Varying a nanobody against a nucleotidyltransferase domain

The starting design was a 122-residue nanobody set against a helix and a neighbouring strand of its target, a polymerase beta nucleotidyltransferase domain-containing protein from Candidatus Brocadiales. All structures and binding effects described here were computed, not measured.

Target sequence: MDIQNIIREIKRANEVEERRIKDRIAQAIKEVERLKVDFLNIDKDMEKMVLFGSLAEINIESVYFDIDIAVKSKKYYQLVRRALQSDFKVDVVDLDSIHERIKKNIIEKGMIVYEKREG

Starting nanobody: QVQLVESGGGLVQAGASLRLSCAASGSVSKYLNSDMGWYRQAPGKQRELVAAIHWLLGEENYADSVKGRFTISRDRAKNMVYLQMNSLKPEDTAVYYCNFLATLFADDEESWGQGTQVTVSS

Backbone model:
Amino acid sequence: MDIQNIIREIKRANEVEERRIKDRIAQAIKEVERLKVDFLNIDKDMEKMVLFGSLAEINIESVYFDIDIAVKSKKYYQLVRRALQSDFKVDVVDLDSIHERIKKNIIEKGMIVYEKREG
Amino acid sequence: QVQLVESGGGLVQAGASLRLSCAASGSVSKYLNSDMGWYRQAPGKQRELVAAIHWLLGEENYADSVKGRFTISRDRAKNMVYLQMNSLKPEDTAVYYCNFLATLFADDEESWGQGTQVTVSS
């Protein structure tokens, strides 16, 4: 196998992997939207849902990533149980129970999925 | 709150090209499910969608009347959205508005630019 064939194979494999990552990210975003709907069905008074971590920071280098979600909800454990049913690895944190420095980071770097508003 | 400023409008001959730009400020990337796009309004007509792009995923949507002639794109690092308008026709004459829409709750968060005039002469 000559060097040009090796380089060509590496380029093709990289292009396939990039498409797989993009497709997986799109699937993850749709899963977050499904979780939003289901979380609101569990807790109609949920105050906040924030996507954070590598998905929110657009720092994904493989198809194997967590969906990291922070919530402000009185039914936190029920939301965790729903998240466990996902085909993705979904980690749910309680904004009211985490260290303030971590909460500040999540709020600053995260993406708003849902936020309850007056009116 | 997202603020939008359009540029690139003008007067051109039929068949020419124009490129519109929209600079966004504020927290465009703060919302998971948001679109940026272009609408247009000709005198006496309702404002209509021209093209939209999902800010995060880059999924594009076009009005039938512009498919194949117009291309929307975005640069998330620069908070810019562009509309490349090729093969312009007199019926493309309108004020073009940049739009931001975040679908987060019942009262979606939406912003509009001031508009830029595009005039296509015969």

Residues are numbered sequentially along each chain, without an antibody numbering scheme. The binder's CDR1 ran alongside the target strand at I112, CDR2 lay against a hydrophobic patch around target I29, and E109 in CDR3 formed a salt bridge with target R117. Each variant was made from the best design so far, the working design, and compared with it.

The first variant was L56->V in CDR2, where the leucine touched target I29, I58 and M111. For this binder, the mutation was predicted to be roughly binding-neutral, and leucine stayed. Valine reached only M111, and binder K30 lost its packing against target I112. The leucine's extra contacts apparently added little.

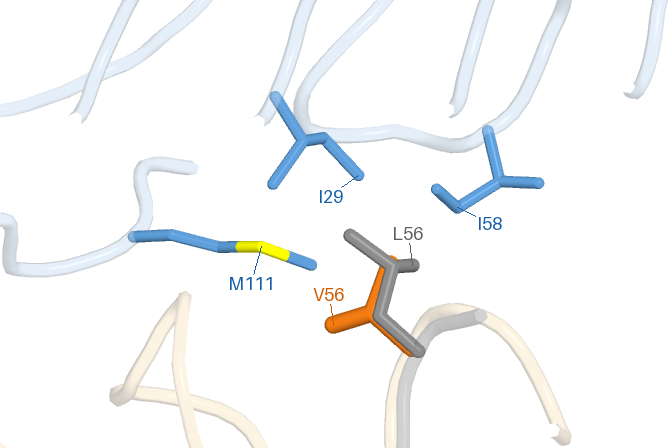
L56->V beside target I29, I58 and M111, with the old side chain in gray, the new one in orange and target residues in blue. These views use one predicted model apiece and draw its polar contacts as dashes; the discussion ignores those that don't recur across predictions.

E60->K reversed the charge of a CDR2 residue that had no lasting contact with the target. Taken alone, this variant was expected to bind about as tightly as the working design, and it was not adopted. The lysine found no steady partner either, which probably explains why the charge mattered so little.

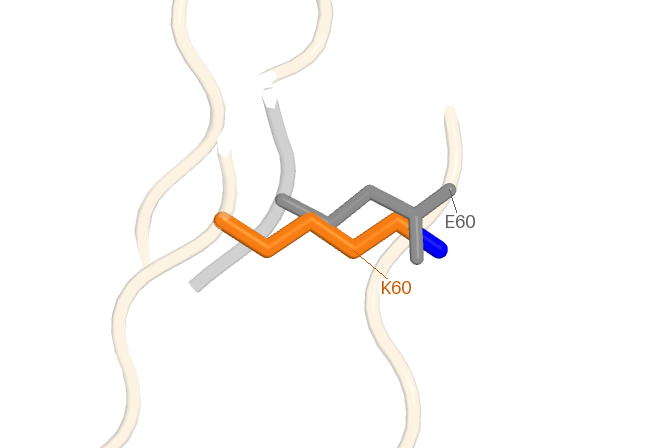
E60->K, with no target residue near enough to be drawn.

K30->P replaced a CDR1 lysine that hydrogen-bonded to the backbone of target I107, E108 and G110, at the end of a helix. It also lay against target I112 and shared a main-chain hydrogen bond with it. Following this mutation, the binder was predicted to bind more weakly, and it could not be placed reliably on the target. Proline has neither a side-chain amine nor a backbone NH to donate hydrogen bonds, and it may also have distorted the loop.

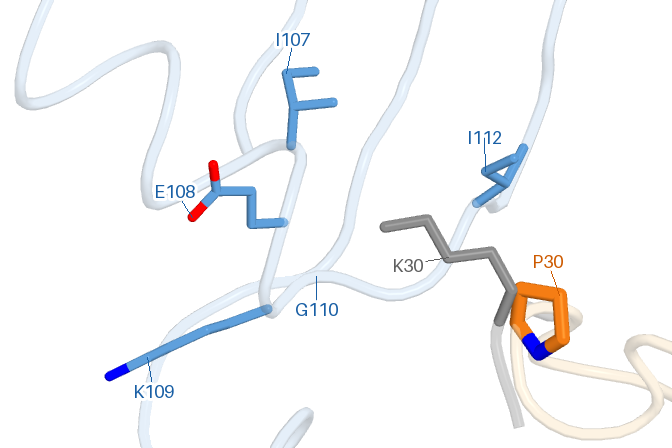
K30->P near target I107, E108, G110 and I112.

K30->W put a large aromatic ring in place of the same lysine, between the helix end and I112. Upon this change, the complex was predicted to form less readily, with no dependable binding arrangement. Exposed carbonyls at the end of a helix suit a flexible, positively charged donor, a role that a rigid indole probably could not fill.

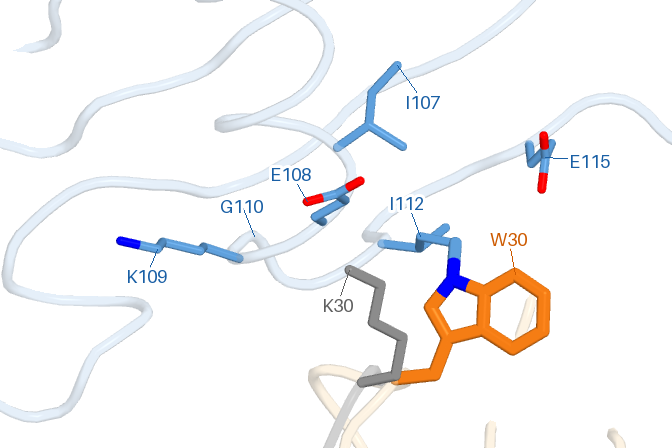
K30->W near target I107, E108, G110 and I112.

L57->F enlarged a CDR2 leucine that rested on A26 and I29 of the target helix. When evaluated, this binder was predicted to bind more weakly than the working design, and its position was uncertain. Phenylalanine is also hydrophobic, so shape was the likelier problem: a flat ring may not sit against the helix as leucine does.

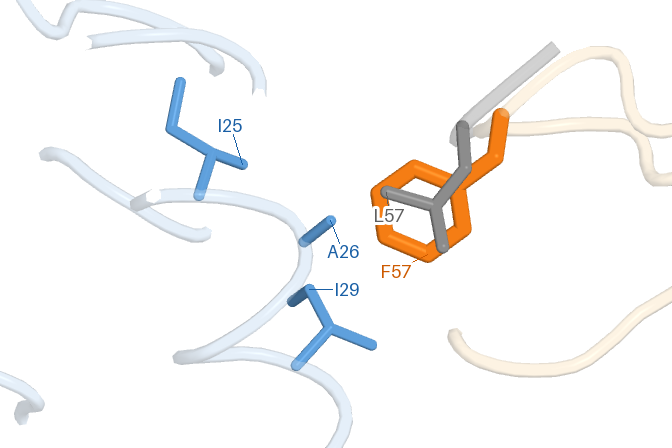
L57->F beside target I25, A26 and I29.

L32->E changed a CDR1 leucine nestled among target I29, V32, M111 and V113, with its main chain hydrogen-bonded to I112. In this binder, the mutation reduced predicted binding and left no convincing model of the complex. Burying a carboxylate among greasy side chains is costly, and the nearby target E33 may have added repulsion.

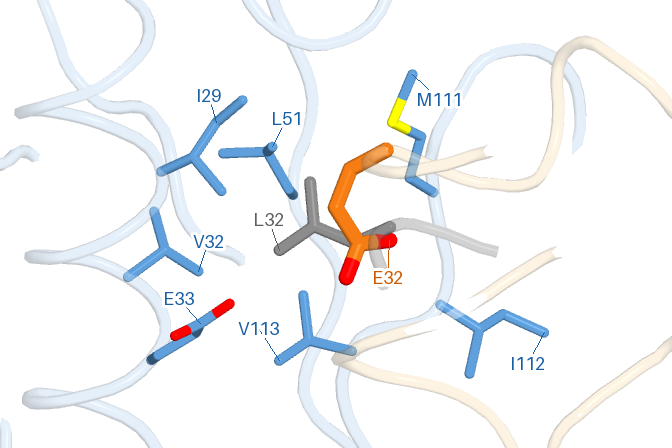
L32->E among target I29, V32, E33, M111 and V113.

L56->I swapped the leucine touching target I29, I58 and M111 for its isomer. For this binder, the change was computed to be about neutral, so leucine remained. Like valine, isoleucine contacted only M111, suggesting that these aliphatic side chains were largely interchangeable here.

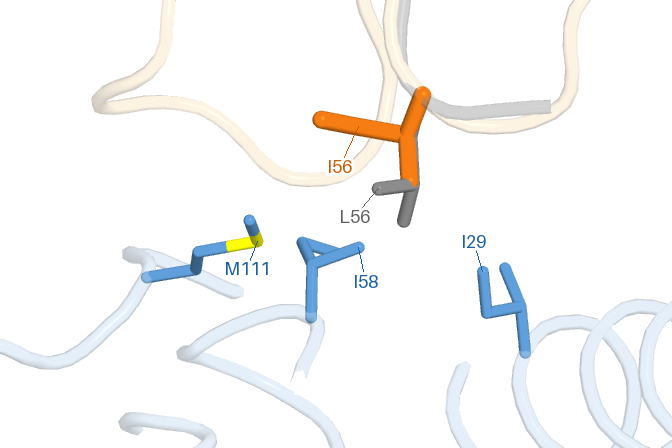
L56->I beside target I29, I58 and M111.

L57->Y placed a phenol ring where leucine met target A26 and I29. On its own, the variant was expected to bind less tightly than the working design, and no trustworthy placement emerged. Tyrosine and phenylalanine both fared worse, which pointed to the ring as a poor fit, with or without a hydroxyl.

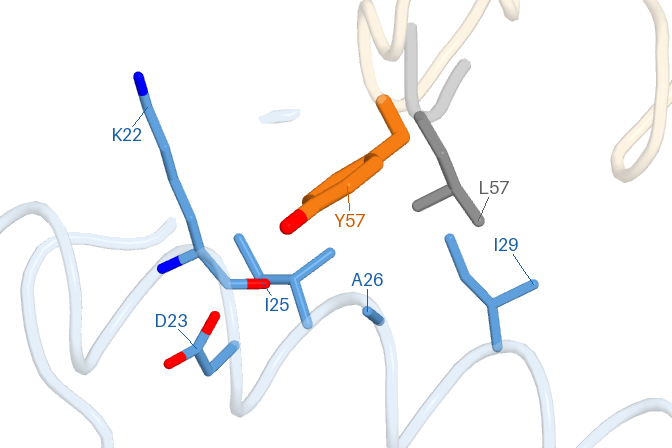
L57->Y near target K22, I25, A26 and I29.

K30->Y offered a hydroxyl on a ring in place of the amine that bonded to the backbone of target I107, E108 and G110. After this mutation, predicted binding was weaker and the binder's placement was unclear. An uncharged hydroxyl seemed a poor substitute for an ammonium group that can address several carbonyls together.

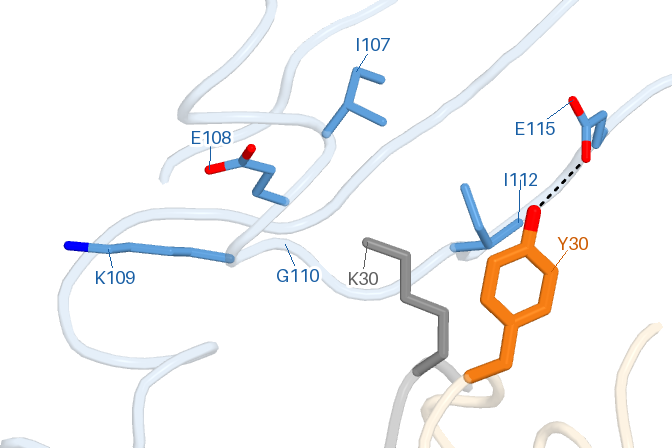
K30->Y near target I107, E108, G110 and I112.

K30->S exchanged that long lysine, with its bonds to the helix end, for a small polar residue. With this change, the complex was expected to form less readily, again without a reliable arrangement. Serine was probably too short to reach. Since small and large replacements alike fell behind, the loss of lysine's reach and charge was a better explanation than crowding alone.

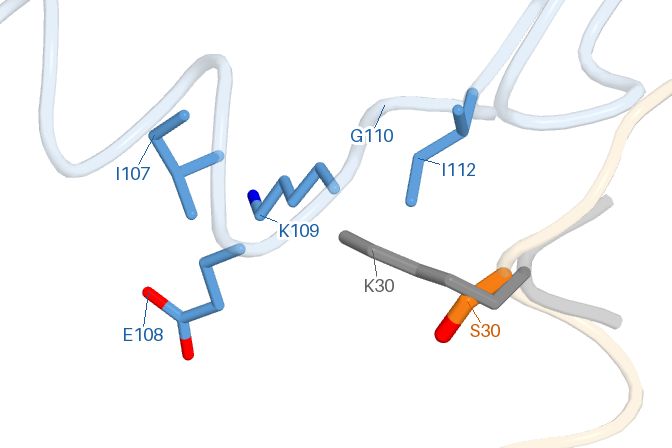
K30->S near target I107, E108, G110 and I112.

L104->A trimmed a CDR3 leucine that only brushed target K36, I112, V113 and Y114. On evaluation, this binder was predicted to bind more strongly, and it became the working design. A104 made a main-chain hydrogen bond with target E115, binder F105 settled against E115, and binder N33 gained a hydrogen bond to target E33. Removing a poorly seated side chain probably let the loop draw closer to the strand.

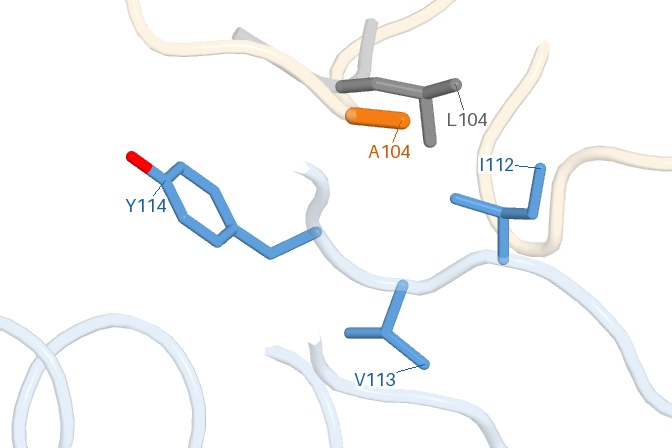
L104->A beside target I112, V113 and Y114.

L56->Y, made on the design carrying A104, introduced an aromatic residue where leucine touched target I29, I58 and M111. In this binder, the mutation boosted predicted binding by a large margin, and it was carried forward. Tyrosine lay against target I25, I29, L55 and M111 and hydrogen-bonded to the backbone of L55. It seemed to fill a space that leucine, valine and isoleucine had left open, with its hydroxyl finding a partner at the far end.

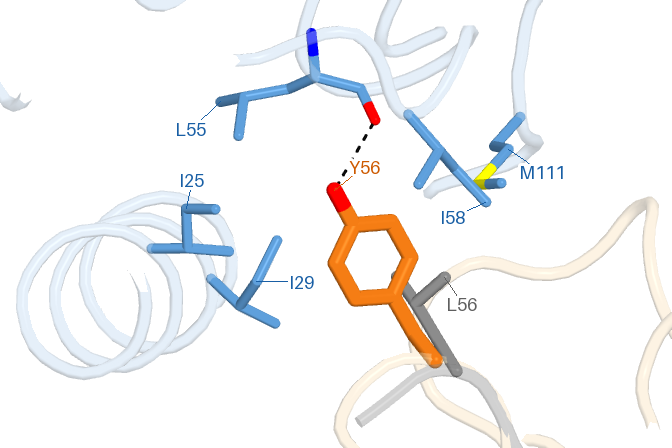
L56->Y among target I25, I29, L55, I58 and M111.

A106->R lengthened a CDR3 residue that just grazed target Y114. For this binder, the mutation was predicted to hinder binding, and alanine stayed. Arginine made only glancing contact with target K44 and Y114. Positive charge near K44 may have been unfavourable, though such light contacts do not settle the cause.

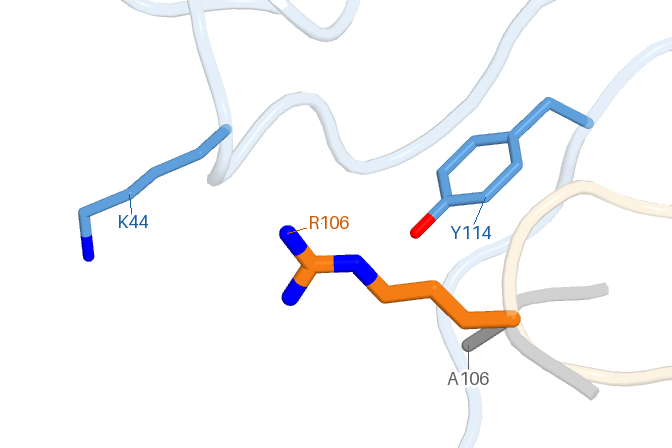
A106->R near target K44 and Y114.

F105->W enlarged the CDR3 ring that rested against target E115 and R117 in the working design. Taken alone, this variant was expected to bind less tightly. Tryptophan left those partners and merely skimmed Y114, while the salt bridge from binder E109 to target R117 disappeared. The larger ring probably could not use phenylalanine's site and shifted the loop.

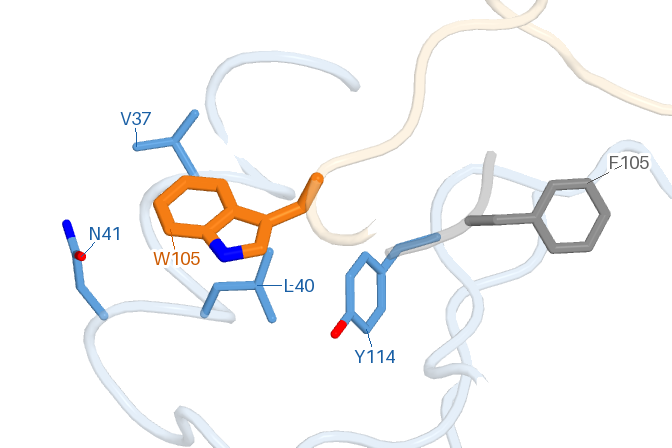
F105->W near target V37, L40, N41 and Y114, with the old binder laid onto the new pose.

Y56->H put a smaller, more polar ring in place of the tyrosine that touched target I25, I29, L55 and M111 and bonded to the L55 backbone. Following this mutation, the binder was predicted to bind far more weakly. Histidine retained only M111. CDR3 also rearranged: binder F105 left target E115 and R117 for L40, binder D107 met R117, and A104 lost its bond to E115. A ring alone was evidently insufficient, and tyrosine's length, hydrophobic face and hydroxyl may all have contributed.

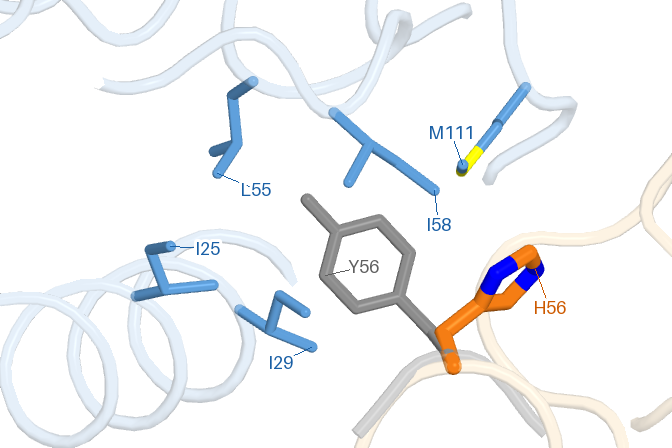
Y56->H among target I25, I29, L55, I58 and M111.

Y31->L replaced a CDR1 tyrosine lying against target I112. With this change, the complex was predicted to form less readily. Leucine still touched I112, but binder K30 no longer packed against it. That same loss was tolerated with L56->V, so the contacts do not fully explain the result.

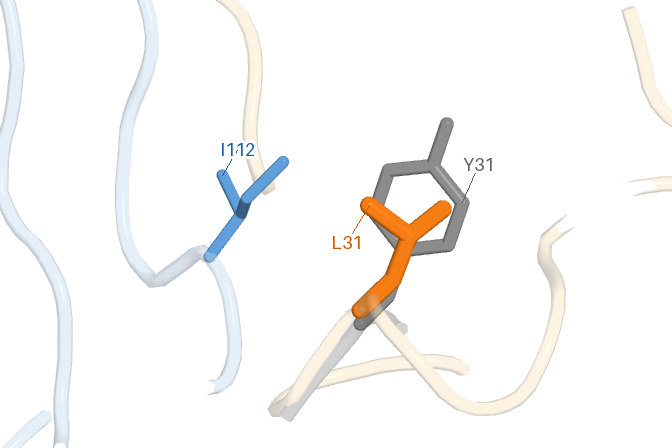
Y31->L beside target I112.

The best design overall carried L56->Y/L104->A. It was predicted to bind far better than the starting nanobody, with a confidently modelled interface.

Final nanobody: QVQLVESGGGLVQAGASLRLSCAASGSVSKYLNSDMGWYRQAPGKQRELVAAIHWYLGEENYADSVKGRFTISRDRAKNMVYLQMNSLKPEDTAVYYCNFLATAFADDEESWGQGTQVTVSS

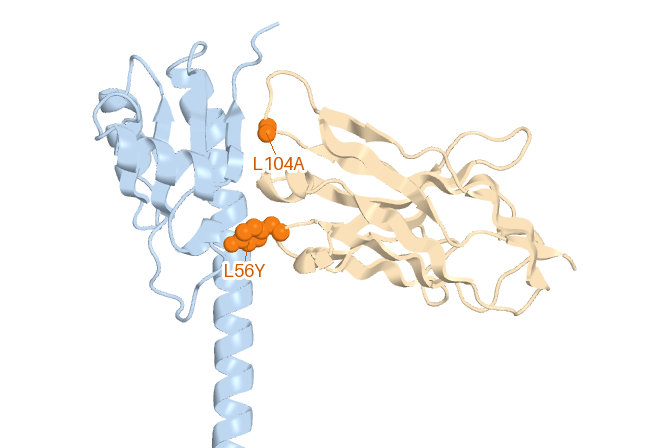
The whole final complex, with the target in pale blue, the binder in pale orange and the side chains changed from the start as orange spheres.

Against this target, the predictions favor a binder that bonds to the strand backbone at I112 and E115 while covering the adjacent hydrophobic patch. In CDR1, that means lysine at 30 for the helix-end carbonyls, tyrosine over leucine at 31, and a hydrophobic residue such as leucine at 32. In CDR2, they favor tyrosine at 56, reaching the target's L55 backbone, and leucine at 57 against the helix. In CDR3, they favor alanine at 104 and 106 and phenylalanine at 105, with binder E109 paired to target R117. They disfavor proline, serine or aromatics at 30, negative charge at 32, histidine at 56, aromatic rings at 57, tryptophan at 105 and arginine at 106.